Student: The target is an Xre family transcriptional regulator from Rubrivivax gelatinosus IL144: MTVHQLAESAGLSRKMVTQVELGQANPSLRTVDRLAAALGVEFATLAQSPTSGGVEVVARRDDAASSTSATGATLEFRVATSVRPSAELWEGTLPPGARLATSAGPDGSEALIYVIDGTLTLAAQSGPPLNVCATESARVPGDQPYTYSNESSSTTRFVRVFQMGAGVAQEDAKPATAPPPPQTPPNL

The starting minibinder, with 65 residues, is: MSEVELKGPNGESLRFVEEDGRLETTLRIGGEEVTNNAPADSRIARRFARLSLRAFVRYVREQAQ

Here is the predicted structure of the unmutated complex.
Amino acid sequence: MTVHQLAESAGLSRKMVTQVELGQANPSLRTVDRLAAALGVEFATLAQSPTSGGVEVVARRDDAASSTSATGATLEFRVATSVRPSAELWEGTLPPGARLATSAGPDGSEALIYVIDGTLTLAAQSGPPLNVCATESARVPGDQPYTYSNESSSTTRFVRVFQMGAGVAQEDAKPATAPPPPQTPPNL
Amino acid sequence: MSEVELKGPNGESLRFVEEDGRLETTLRIGGEEVTNNAPADSRIARRFARLSLRAFVRYVREQAQ
């Protein structure tokens, strides 16, 4: 499939598809355009903490950022470091048989996992699945897709620390990032 | 509410919904479906959407090979 064919089949302009693949996308859709404009630079400069200094206790929130699969697996955001590149603490819950497929994270990112209860199965797109049992830990490359699953009959609970990468490889391989002002063409 | 959906040739989809100050992103590729949800003005929402878009485009292009 050529770039032209992909753009037609996805309902996107050829220019848009090319820019997305180069990491310079400014999609015509308003929501996506806001997000493309935040690419890289705004991501690195955003402050997250509402308070300055000291210990911050973050209560569990029903409106926390989350990832949820159709099989009932969840990852819920808890807290992040205030320094860059940031690390984020997430809590995962997998009912029996649940799965959660994650997209590749930013280049150079990593995850640390600690299993509280049950057994977590981690699978990269290639390679054998690996089990992480309660009280065990894992280090997972964050810049490739992974599937989290619970193949047991009890609920699995774990903590994930997601560490953003430093971006060094990005500087060598990526064309200049130009997050233009949000520019959403009307309808694709 | 704002809503946008991209569809691939083999049933792939990526849907963005912005409502009540939150951004929801639903990605369906490779027989998997993941829904991400975060405050719309957060770094996490921006990352969810950008990386979901990248994953969608990469997957659809790879299926064309």

Where does it sit?

Tutor: Its fourth strand pairs with the target backbone at Ser66, Thr68 and Ala70, while its helix lies against target Phe77, Glu88, Trp90 and Pro106. These structures and all effects on binding are a model's estimates, not measurements.

Student: What does p.Phe16Ile do to the binder?

Tutor: Phe16, in the second strand, has no consistent target contact, yet the predicted effect is strongly negative. The variant cannot be placed reliably; perhaps the ring supports the binder's own core.

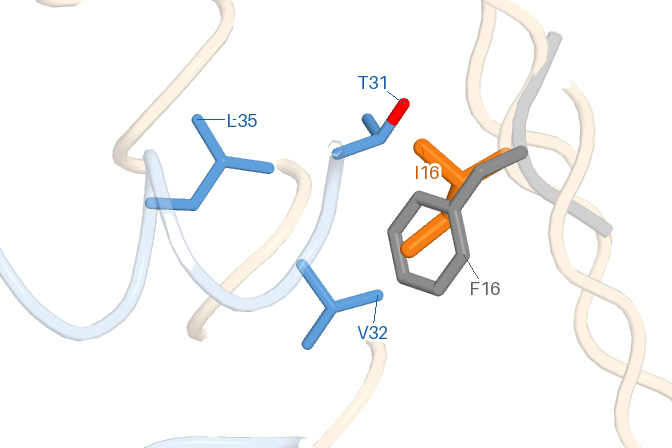
p.Phe16Ile overlaid on the parent pose near target Val32 and Leu35, with old side chains gray, new ones orange and target residues blue. Here and below, any dashes link polar atoms that lie close in one sampled model; a bond that most other predictions lack is treated as absent in the text.

Student: And p.Val57His?

Tutor: Helix residue Val57 rests against target Val20. Replacing it brings a large predicted gain, and this becomes the parent sequence. His57 finds no lasting partner, but the binder shifts: its Asn36 hydrogen-bonds to the target Ser66 backbone, and its Arg43 pairs with target Asp172. Other contacts disappear, so repositioning is only a tentative explanation.

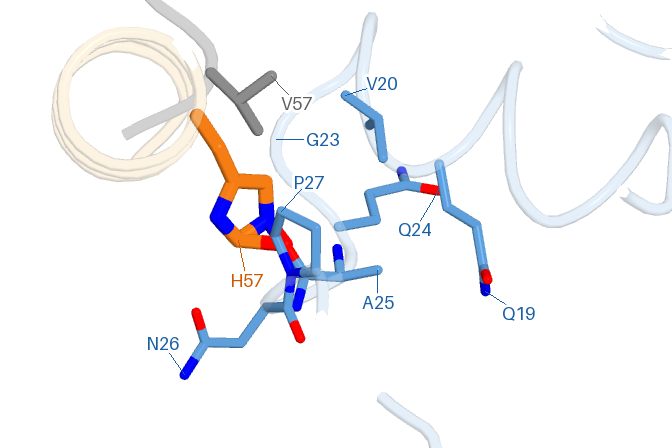
p.Val57His near target Val20 and Gly23.

Student: What about p.Val34Pro/p.Ala38Met?

Tutor: These fourth-strand residues touch target Leu100 and Ala65, respectively. The variant is a far poorer predicted binder, with no dependable pose. Proline may distort the strand, or methionine may crowd it.

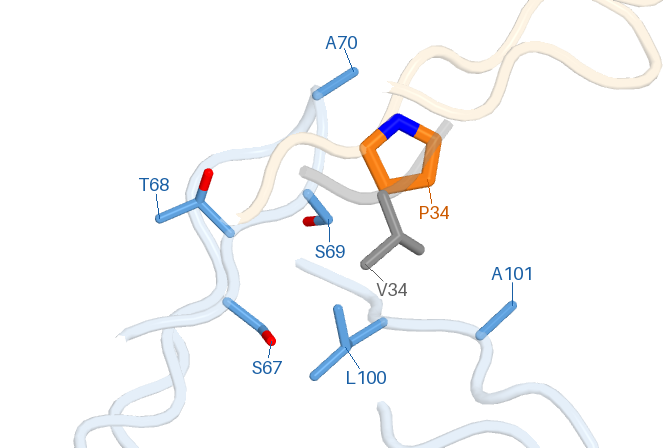
p.Val34Pro overlaid on the parent pose near target Leu100 and Ala101.

Student: How does p.Lys7Arg/p.Asn36His fare?

Tutor: First-strand Lys7 has no regular partner; Asn36 hydrogen-bonds to target Ser66 and Ser67. The pair is computed to be favorable and joins the parent sequence. Arg7 grazes target Gly23, His36 keeps the Ser67 bond, and binder Phe48 regains a contact with target Trp90, though the Asp172 salt bridge goes. Aromatic packing may help, but neither mutation can be credited alone.

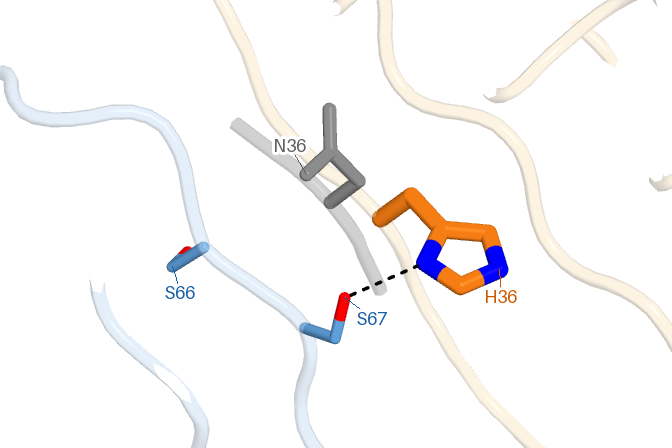
p.Asn36His beside target Ser66 and Ser67.

Student: And p.Thr35Ile?

Tutor: Thr35 pairs backbones with target Thr68. Predicted binding is essentially unchanged, so the parent sequence stays. Ile35 preserves that pairing, presumably because both branched residues suit a strand, although contacts with target Ala70 and Ala101 slip.

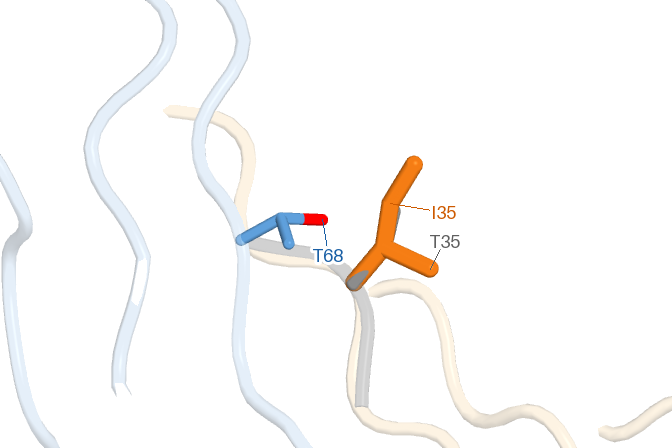
p.Thr35Ile beside target Thr68.

Student: What happens with p.Arg43Pro?

Tutor: Helix residue Arg43 sits near target Arg84, another positive charge. The result is a large predicted loss, with no trustworthy placement. Proline lacks a backbone hydrogen-bond donor and may disturb the helix, outweighing any relief from repulsion.

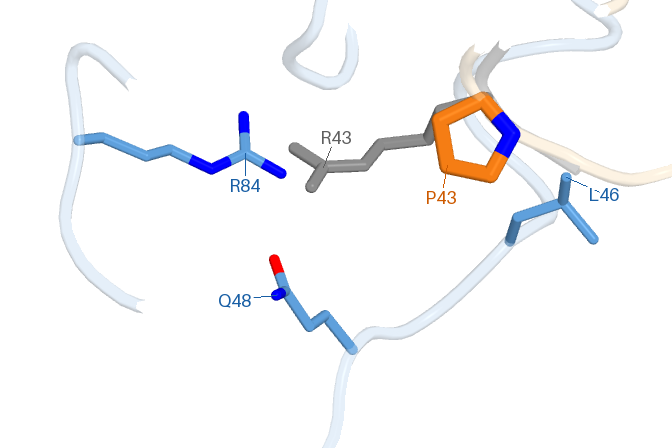
p.Arg43Pro overlaid on the parent pose near target Leu46 and Arg84.

Student: And p.Glu5Tyr/p.Arg22His?

Tutor: First-strand Glu5 lacks a stable contact, while third-strand Arg22 lies against target Asp63 and hydrogen-bonds to its backbone. This is computed to be highly unfavorable, and the pose becomes uncertain. Histidine may be too short for that bond, though tyrosine could also be responsible.

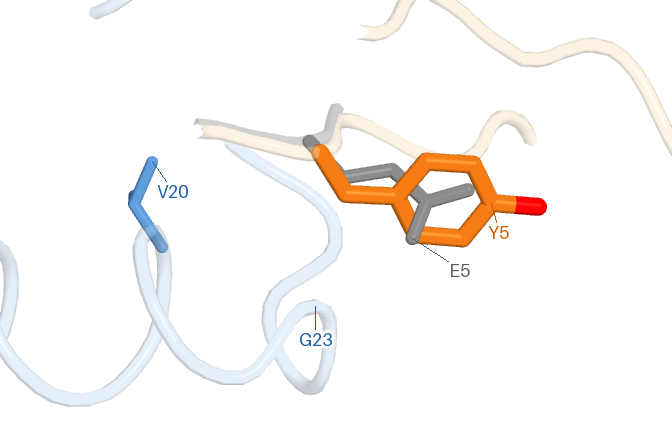
p.Glu5Tyr overlaid on the parent pose near target Val20 and Gly23.

Student: What about p.Ala40Trp/p.Arg46Ile?

Tutor: Neither loop residue Ala40 nor helix residue Arg46 consistently meets the target. The predicted effect is neutral, and neither mutation is kept. Trp40 lies along target Met1, Thr2 and Val3, hydrogen-bonding to the Met1 backbone, and Ile46 reaches target Phe43. Extra contact apparently need not help.

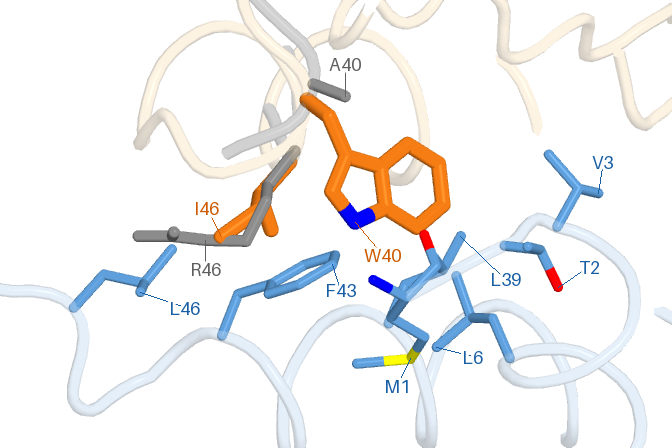
p.Ala40Trp/p.Arg46Ile near target Met1, Thr2, Val3 and Phe43.

Student: How about p.Ser2Leu/p.His36Arg?

Tutor: Ser2, in the first strand, brushes target Thr2, and His36 hydrogen-bonds to target Ser67. The predicted effect is sharply negative. Leu2 meets target Met1 and Phe43, while Arg36 leans on Ser67 and bonds to target Ser103 instead. The binder moves, separating its Arg47 from target Pro106, which may contribute.

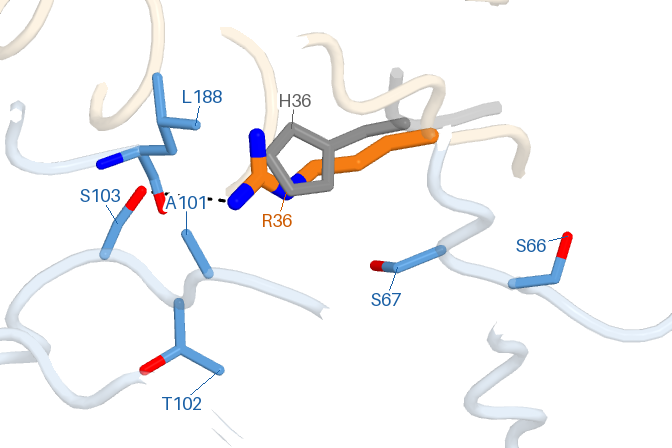
p.His36Arg near target Ser67 and Ser103.

Student: And p.Arg46Glu/p.Phe48Val?

Tutor: Arg46 has no fixed partner; nearby Phe48 rests on target Trp90. Predicted binding stays about level, so the parent sequence stands. Glu46 approaches the like-charged target Glu42, Val48 loses Trp90, and a shift again breaks the Pro106 contact. The contacts do not explain this tolerance.

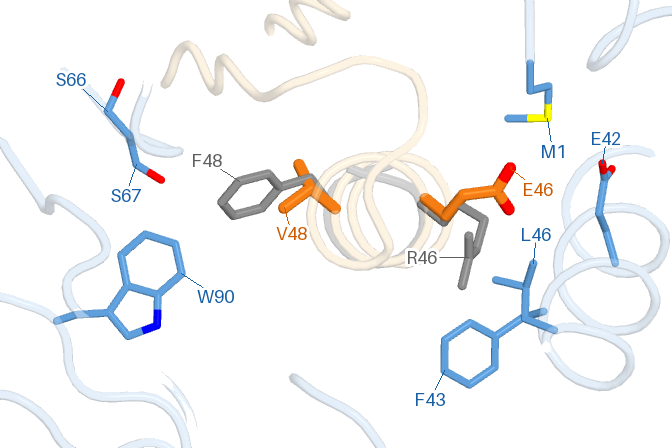
p.Arg46Glu/p.Phe48Val near target Glu42 and Trp90.

Student: What does p.Glu33Phe/p.Ala49Val do?

Tutor: Glu33 touches target Ala70 and pairs with its backbone, while helix residue Ala49 makes no sustained contact. This is a much poorer predicted binder. Phe33 retains the Ala70 contacts and Val49 reaches target Ala36 and Leu39, but the binder slides, losing contacts with target Ala101 and Pro106. Added bulk may displace it.

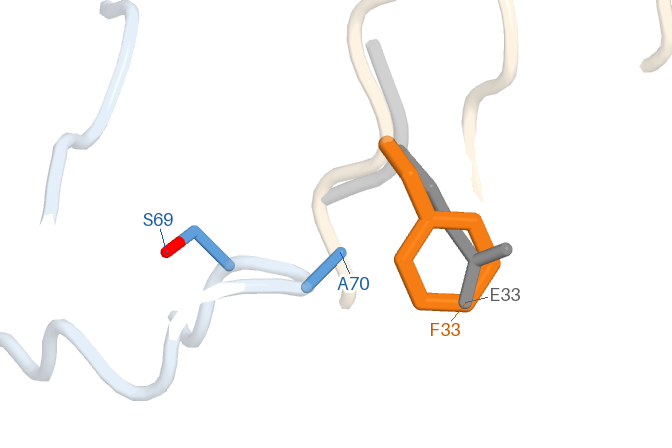
p.Glu33Phe near target Ser69 and Ala70, with the old binder overlaid on the new pose.

Student: And p.Asn37Asp/p.Arg43Tyr?

Tutor: Asn37 pairs backbones with target Ser66, and Arg43 neighbors target Arg84. The predicted loss is large, and no convincing pose emerges. Aspartate may weaken the strand, but this is also another failure on replacing Arg43, which could matter despite its charge.

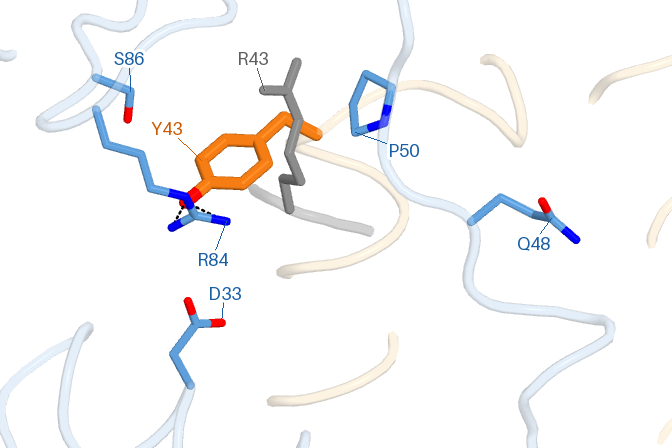
p.Arg43Tyr near target Gln48 and Arg84.

Student: What about p.Arg46Asn/p.Arg47Glu?

Tutor: Arg46 is largely free, whereas Arg47 forms a salt bridge with target Glu88 and touches target Pro106 and Met164. The pair is computed to be very unfavorable, leaving the placement unresolved. Facing Glu88 with another negative charge is the likelier cause, although it is not isolated.

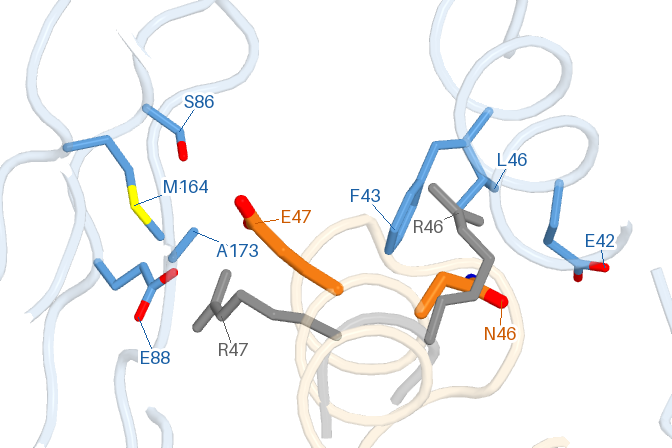
p.Arg46Asn/p.Arg47Glu near target Glu42, Glu88 and Met164.

Student: And p.Pro39Arg/p.His57Val?

Tutor: Pro39, ending the fourth strand, skims target Asp63; in the current parent sequence, His57 nestles against target Leu29 and Val32. The predicted effect is heavily negative, with no reliable pose. Undoing the earlier histidine gain plausibly hurts, and losing proline's rigidity might too.

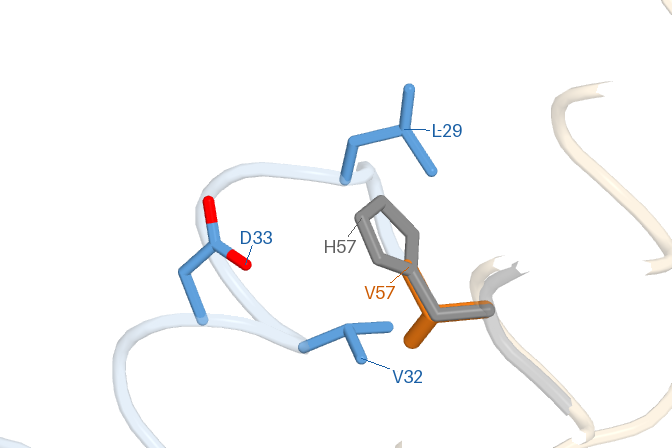
p.His57Val overlaid on the parent pose near target Leu29 and Val32.

Student: How does p.Arg46Ala/p.Leu51Glu fare?

Tutor: Arg46 still lacks a partner, and helix residue Leu51 covers target Gly105 and Pro106. The variant is a better predicted binder and becomes the parent sequence. Ala46 lightly touches target Glu42 and Phe43, while Glu51 lies against target Ala104 and Gly105. Alanine may steady the helix, and glutamate may suit this loop's polar backbone; their contributions cannot be separated.

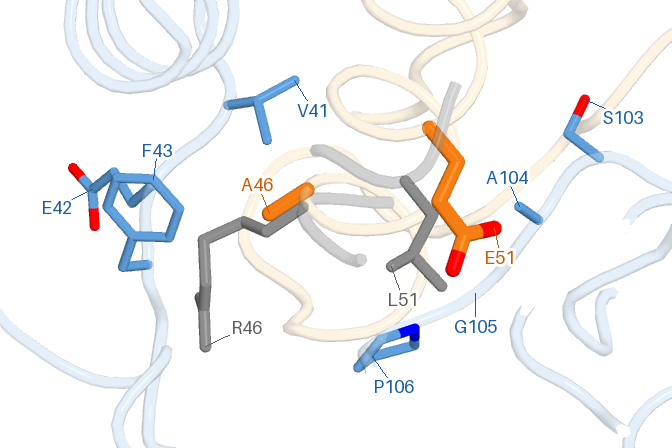
p.Arg46Ala/p.Leu51Glu near target Glu42, Phe43, Ala104 and Gly105.

Student: And p.Val34His/p.Phe48Gln?

Tutor: Val34 contacts target Leu100 and Ala101, and Phe48 contacts target Ser66 and Trp90. A large predicted loss follows. His34 keeps its neighbors, adds target Ser69 and bonds to the Ala101 backbone; Gln48 bonds to the Ser66 backbone. However, the binder shifts and loses packing elsewhere. Polar groups may fit these greasy spots poorly.

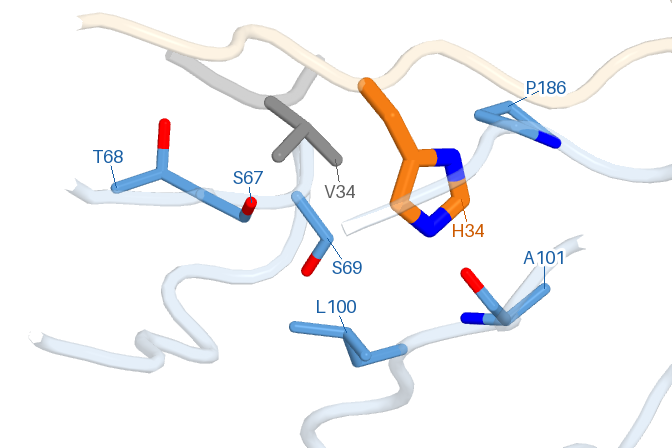
p.Val34His near target Ser69, Leu100 and Ala101.

Student: Which design is best overall?

Tutor: The one carrying p.Lys7Arg/p.Asn36His/p.Arg46Ala/p.Leu51Glu/p.Val57His. It is a far better predicted binder than the start, with a confidently modelled interface: MSEVELRGPNGESLRFVEEDGRLETTLRIGGEEVTHNAPADSRIAARFARESLRAFHRYVREQAQ

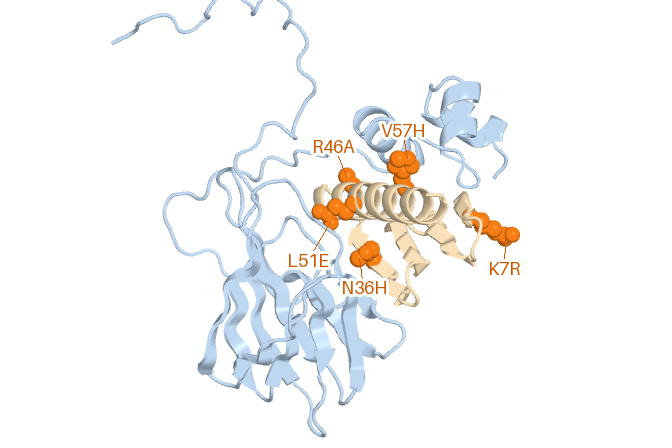
The final complex, with the target pale blue, the binder pale orange and side chains differing from the start as orange spheres.

Student: So what does this target want?

Tutor: The predictions favor a binder strand paired through residues 33, 35 and 37 with target Ala70, Thr68 and Ser66. Along it, compact, nonpolar Val34 meets target Leu100, and His36 hydrogen-bonds to target Ser67. Binder Arg22 reaches the target Asp63 backbone, and binder Glu32 pairs with target Arg99.

On the helix, they favor positive Arg47 opposite target Glu88, nonpolar Ile44 and Phe48 near target Trp90, and histidine at 57. Ala46 and Glu51 help as a pair, while positions 35 and 46 appear adaptable.

They argue against replacing binder Phe16 or Arg43, putting proline within the pairing strand or helix, placing negative charge opposite target Glu88, and making positions 34 and 48 polar together. Many of these lessons come from paired mutations, so they remain tentative for individual residues.